# Designing a nanobody against a Leptospira hemerythrin-like protein

Target, a hemerythrin-like domain-containing protein from Leptospira adleri: MKNSSLNFAASRLRKSPERNVGLDSNISLKQGRNKDLDIGFYKNQHAEILNRLSEIENRLDFEISDNIEILSHELAGLSARLILHINMEENLVFPRVRDLIPSRGLSFHDEYVKKATNLKIAFKEYSSRWSLPSAILEREAEFRKETRWLIVSLRKLVKKEETEIYSVLEKGTKPV

Starting nanobody, numbered sequentially along the chain: EVQLVESGGGLVQAGGSLRLSCVASGIDIEDEFMAWYRQPPGNERDWVATIFGFWSRSADSVKGRFTVSRDNAKNTLYLQMNSLEPEDTATYYCWDDDNSIWGQGTLVTVSS

Predicted complex (target, then binder):
Amino acid sequence: MKNSSLNFAASRLRKSPERNVGLDSNISLKQGRNKDLDIGFYKNQHAEILNRLSEIENRLDFEISDNIEILSHELAGLSARLILHINMEENLVFPRVRDLIPSRGLSFHDEYVKKATNLKIAFKEYSSRWSLPSAILEREAEFRKETRWLIVSLRKLVKKEETEIYSVLEKGTKPV
Amino acid sequence: EVQLVESGGGLVQAGGSLRLSCVASGIDIEDEFMAWYRQPPGNERDWVATIFGFWSRSADSVKGRFTVSRDNAKNTLYLQMNSLEPEDTATYYCWDDDNSIWGQGTLVTVSS
């Protein structure tokens, strides 16, 4: 099992024995990583994901066999974007939000983090199940049903995340 | 008002089975992110299983033994618990994510 999505998370952690470059990493931490913590960056990722969901949803109203090649491409692109986005949130966004909220909000935050992780896993299983055009064409009704449910679930997740989670970062990142 | 009411808890022997129910009112559970959690005596609340749409997943500690499901016509979430062990003793809670609502819990005691 050589999974690009799992390897992607691991690739962020590759260590080099080279000492280089403490200067470059120091600069990188101060400059490039602002965008990883910039809530606008994450909201832009949401917008891209939502647009991709709409494209896929529109395809479901037509004969799947007629557009199976582009549908498979769109699903792979969604998979790559979504897994990356959630991985970044798990590593950068969720810990930062947890540090900023009062104790009474920790339960809600931790439950949301669990839901996001579970959704990532569910999406990986979904992507594996439907990775081959032949699997989709063989079980079109099941594919349509699962895809529509996933789209609804992801839209709900994005909306809740922006209103309940990202709002904390907007307060915590405002100039003093 | 949204309410979740758990039932089906009780005393059961190790190796036994039990099915918990969570009846929802004030919401339609079909499109909801819903979950079961449990709180062992003197411990923090732990995630047990989640369901949304076609997808469900259980914690590794209960994988293969516990199954979450729902009946949309009855607006009810279920937790089928098989091969119960004493460490499964806990108060089990139903959770609805969209409304951030917990049920009041149902106690499961597994005796050795």

All structures and outcomes here reflect a computer model's view of the interface, and none was measured in a lab.

1. The first variant carried E32→Q in the nanobody's CDR1, where the glutamate only grazed the target's K156. Predicted binding was essentially unchanged, so the starting design remained the template. Glutamine grazed the same lysine, while the binder's D98 gained a salt bridge to target K115. The glutamate's charge had probably contributed little.

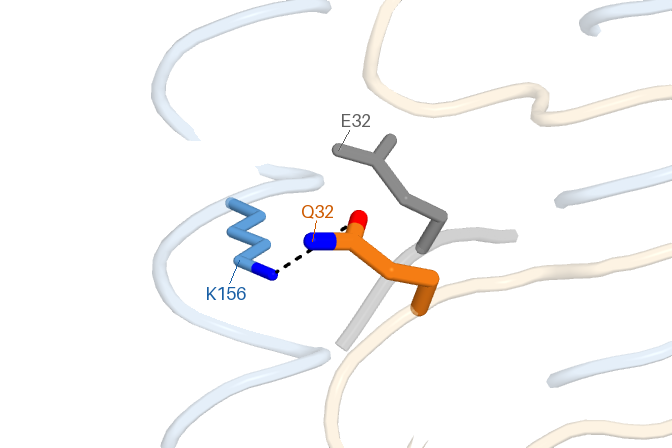
E32→Q beside target K156, with the old side chain in gray, the new one in orange and target residues in blue. Each close-up shows one of several predicted models, with close polar atoms joined by dashes; the text follows the consensus of the predictions, so the two can differ.

2. E32→D shortened that same loosely engaged glutamate. This variant was predicted to bind better and became the template. Aspartate formed a salt bridge with the target's K156, and neighboring binder residue F33 gained contact with target L119. The shorter, less flexible side chain may have held its charge where the lysine could use it.

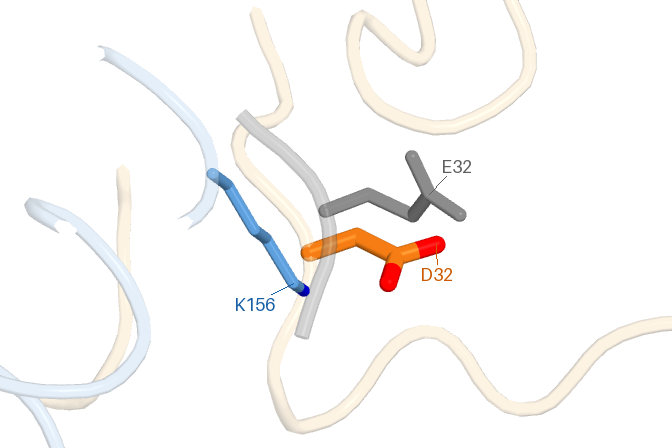
E32→D with target K156.

3. In CDR2, F54→L replaced a phenylalanine that lay against the target's K145 and E146. The substitution was expected to reduce affinity and was dropped. The complex could not be modelled reliably, so leucine's contacts were unknown. A branched side chain may have been a poor stand-in for a broad, flat ring.

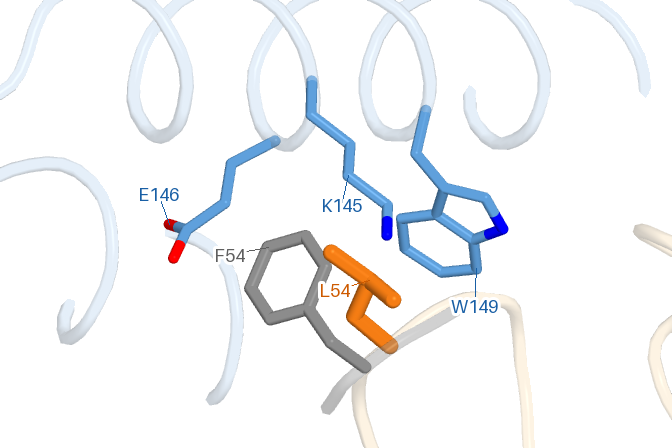
F54→L with target K145, E146 and W149.

4. Next door, W55→I replaced a tryptophan resting on the target's A122. The result was a much poorer predicted binder, and the template stood. Again, no trustworthy arrangement emerged. Alanine leaves a shallow spot on a helix that an aromatic ring can cover, and isoleucine plausibly lacked the shape to do so.

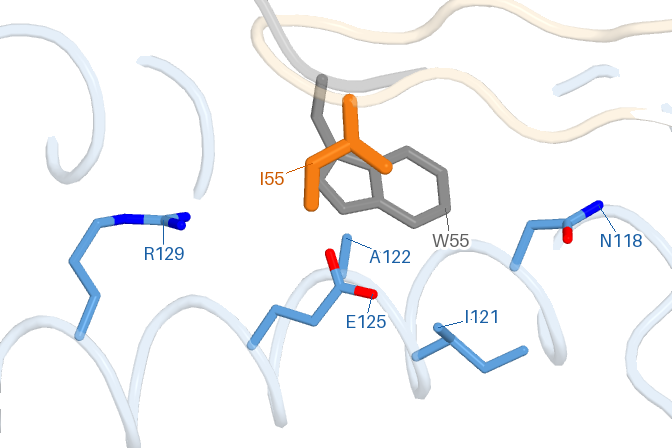
W55→I with target N118, I121, A122, E125 and R129.

5. D31→Y changed a CDR1 aspartate that made a backbone hydrogen bond with the target's K156. It was predicted to stabilize the complex and was carried forward. Tyrosine lay against target W149 and V152, binder E30 gained a backbone hydrogen bond with W149, and binder D98 paired with target K115. Burying a large ring on this hydrophobic patch apparently outweighed the loss of framework contacts, from Y37 to target E111 and from W47 to target N118.

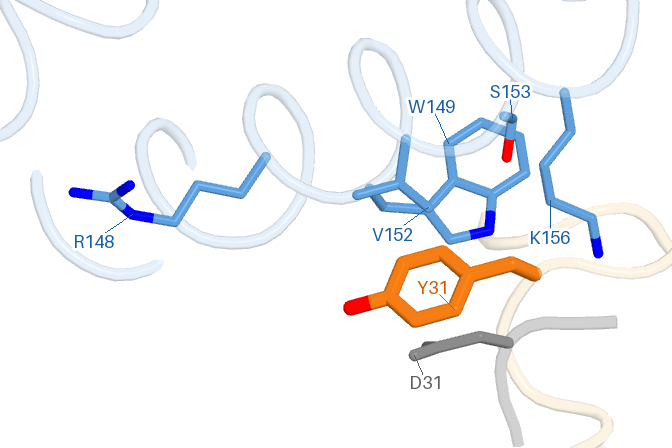
D31→Y with target R148, W149, V152, S153 and K156.

6. F33→W in CDR1 and R57→K in CDR2 came together. The phenylalanine had touched the target's K115 and L119, and the arginine had formed a salt bridge with its E125. The pair was expected to enhance affinity, and both entered the template. With the nanobody repositioned, W33 kept the old contacts, reached target N118 and hydrogen-bonded to target S153. K57 gave up the salt bridge and only brushed N118, while binder F54 traded target K145 for W149. Tryptophan's larger ring and NH donor offered a plausible explanation, but neither substitution was tested alone.

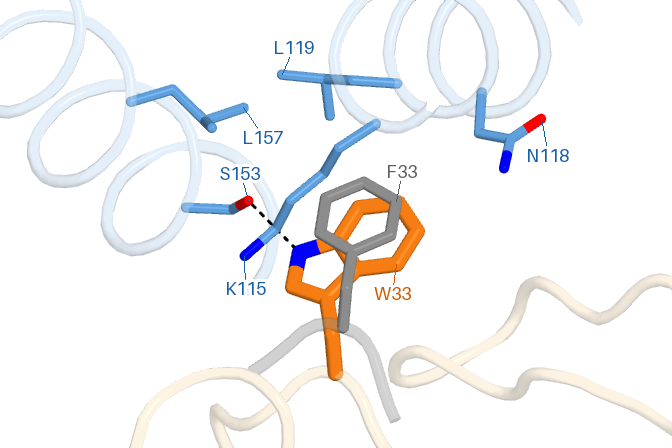
F33→W with target K115, N118, L119, S153 and L157.

7. Y31→E put an acid in place of the tyrosine, which now covered the target's R148, W149 and V152. This variant was predicted to bind more weakly and was set aside. Glutamate touched W149 and made a backbone hydrogen bond with target K156, but left R148 and V152. The binder shifted, regaining Y37's contact with target E111 and losing D98's salt bridge to K115. Despite the basic residues nearby, ring surface seemed more useful here than negative charge.

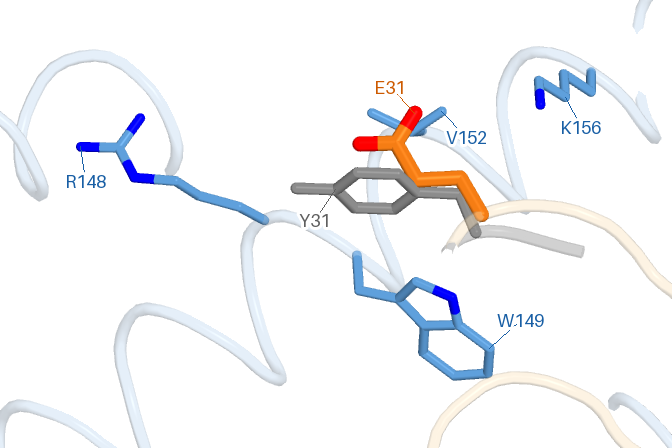
Y31→E with target R148, W149, V152 and K156.

8. W55→F put a smaller ring at the CDR2 position touching the target's N118 and A122. It gave a better predicted binder and a new template. Phenylalanine kept both contacts and added target I121, although binder E30 lost its backbone hydrogen bond with W149. Taken with the isoleucine result, this suggested that the site favored an aromatic side chain, with a single ring fitting best.

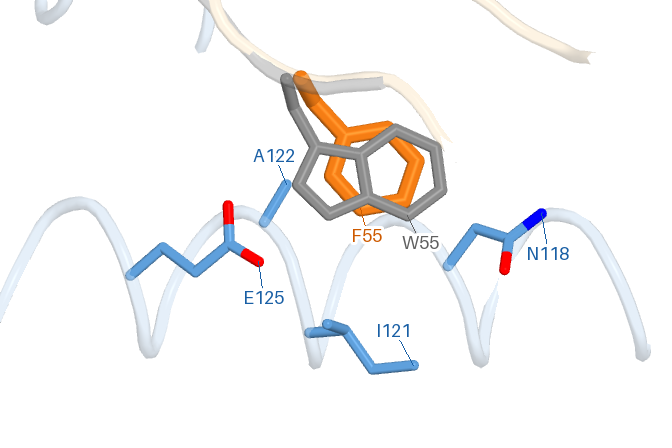
W55→F with target N118, I121, A122 and E125.

9. Y31→I replaced the tyrosine, which in this template touched the target's W149 and V152 and made a backbone hydrogen bond with K156. The variant was predicted to bind far worse, so tyrosine stayed. Isoleucine retained only W149, and binder W33 lost its hydrogen bond to target S153. A salt bridge gained between binder D97 and target K160 did not compensate. Hydrophobicity alone appeared insufficient without the ring's reach.

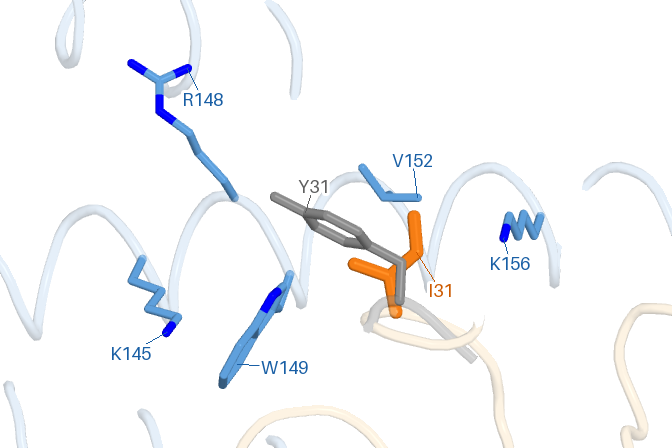
Y31→I with target K145, R148, W149, V152 and K156.

10. With Y31→N, a small amide took the place of that ring on the target's W149 and V152. The substitution was predicted to destabilize the complex greatly and was discarded. Asparagine hydrogen-bonded to W149 and kept the V152 and K156 contacts, but the binder moved, breaking its W33 bond to target S153 and its D98 bridge to target K115. A polar contact with W149 was probably no substitute for covering it.

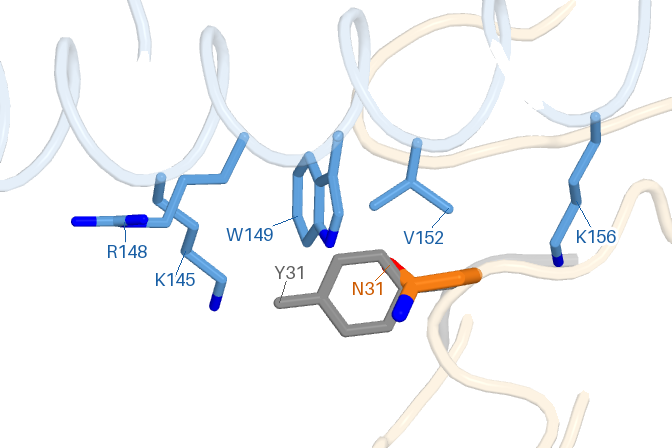
Y31→N with target K145, R148, W149, V152 and K156.

11. E30→Y and W33→D changed CDR1 together. E30 had only skimmed the target's K145 and W149, whereas W33 lay against K115, N118 and L119 and hydrogen-bonded to S153. Together they were expected to reduce affinity, and neither was kept. Y30 settled against K145 and W149 and hydrogen-bonded to the K145 backbone, while D33 held only a salt bridge with K115. The binder shifted, and its F52, F54 and F55 lost target S153, L150 and N118, respectively. Removing the tryptophan may have been the main cost, though the pairing left that uncertain.

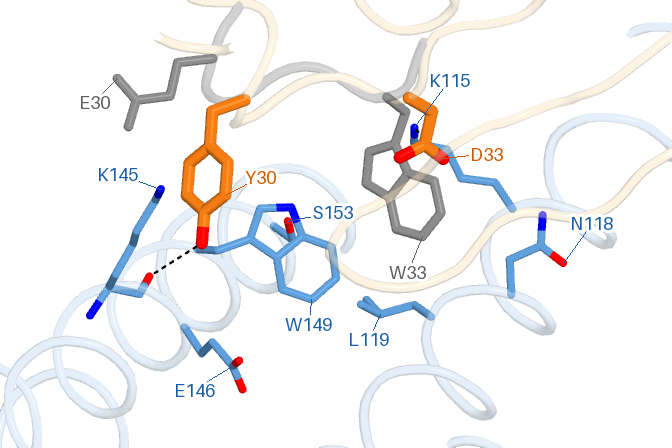
E30→Y and W33→D with target K115, N118, L119, K145, E146, W149 and S153.

12. Y31→H offered a smaller, more polar ring where tyrosine met the target's W149 and V152. It was a poorer predicted binder, leaving the template unchanged. Histidine kept both contacts and hydrogen-bonded to target W149 and S153, but the backbone bond with K156 disappeared. In the altered arrangement, binder W33 lost its own bond to S153, and binder F54 left target A122 and Y126. The new hydrogen bonds seemed to come at the expense of the fit elsewhere.

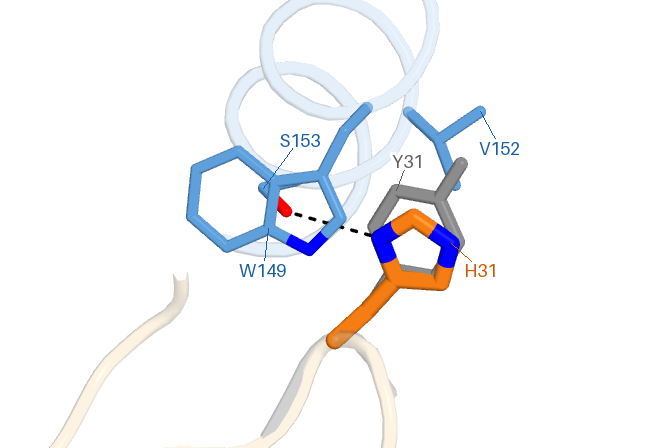
Y31→H with target W149, V152 and S153, the old binder superimposed on the new pose.

13. F52→Y added a hydroxyl to a CDR2 ring that sat against the target's W149 and S153. A large drop in affinity was predicted, and phenylalanine was retained. The nanobody shifted, with tyrosine touching W149 and target N118 but no longer S153. There may have been too little room for the hydroxyl, or no partner to repay its burial.

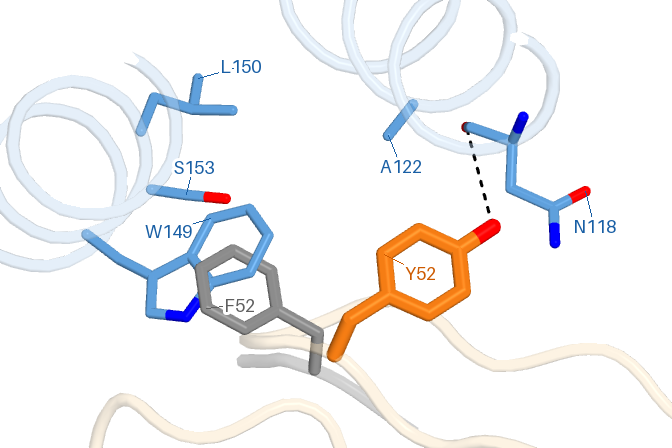
F52→Y with target N118, A122, W149, L150 and S153.

14. In CDR3, D98→Q neutralized an aspartate that formed salt bridges with the target's K115 and K156. This variant was predicted to bind worse and was not carried forward. Glutamine merely touched K156, and as the binder moved, its Y31 backbone bond switched from target K156 to S153, while W33 lost its bond to S153. Negative charge likely helped anchor the loop between the lysines.

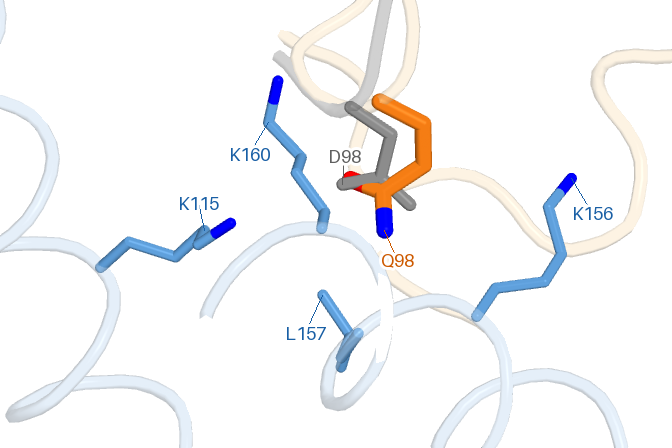
D98→Q with target K115, K156, L157 and K160, the old binder superimposed on the new pose.

15. S58→Y enlarged a CDR2 serine that had no consistent contact with the target. The variant was predicted to bind more tightly and became the template. Tyrosine did not engage the target either, and binder D98 lost its salt bridge to target K156. The contacts did not explain the gain.

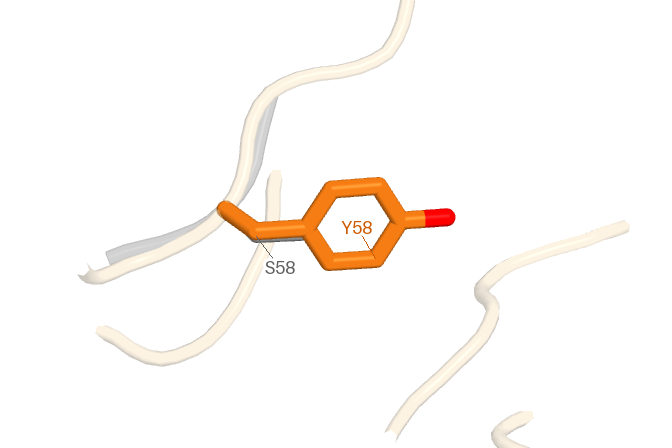
S58→Y, with no target residue near enough to draw.

16. E30→W and W33→T moved a tryptophan along CDR1. E30 had been touching and hydrogen-bonding to the target's W149, while W33 engaged K115, N118, L119 and S153. The combination was predicted to destabilize the complex severely and was dropped. W30 lay against target K145 and W149 and hydrogen-bonded to the K145 backbone, but T33 made no lasting contact. The binder shifted, with F52 and F54 both leaving target L150. As in variant 11, a ring at 30 apparently could not replace one at 33, although the substitutions' separate effects were unknown.

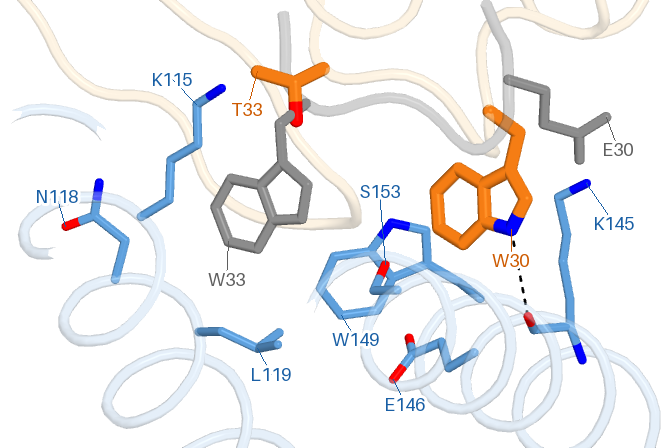
E30→W and W33→T with target K115, N118, L119, K145, E146, W149 and S153.

The best design overall was variant 15, which combined D31→Y, E32→D, F33→W, W55→F, R57→K and S58→Y. It had a confidently modelled interface and was predicted to bind far better than the start.

Final sequence: EVQLVESGGGLVQAGGSLRLSCVASGIDIEYDWMAWYRQPPGNERDWVATIFGFFSKYADSVKGRFTVSRDNAKNTLYLQMNSLEPEDTATYYCWDDDNSIWGQGTLVTVSS

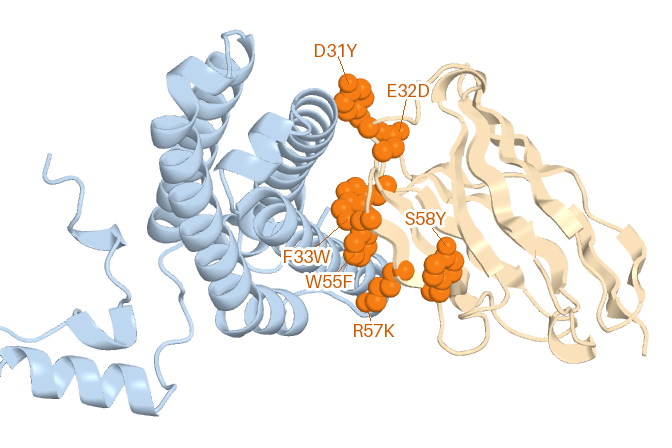
The final complex, with the target in pale blue, the binder in pale orange and side chains that differ from the start as orange spheres.

For this target, the predictions favor aromatic side chains across its helical face. Binder Y31 covers target R148, W149 and V152, while W33 spans K115, N118 and L119 and hydrogen-bonds to S153. Phenylalanines suit CDR2: F52 against target W149, L150 and S153, F54 reaching from A122 and Y126 to W149 and L150, and F55 over N118, I121 and A122. Aspartates supply the charge pairing, with binder D32 meeting target K156, and D97 and D98 meeting K115. K57, which hydrogen-bonds to target N118, was never tested alone, and Y58 is favored for no evident reason.

The predictions argue against smaller or aliphatic replacements at binder position 31, aliphatic residues at 54 and 55, a hydroxyl on the ring at 52 and loss of charge at 98. Trading W33 for a small polar residue and a ring at 30 is also disfavored. Overall, they favor well-fitted rings flanked by short acidic side chains, and extra hydrogen bonds seem not to repay disturbing that fit.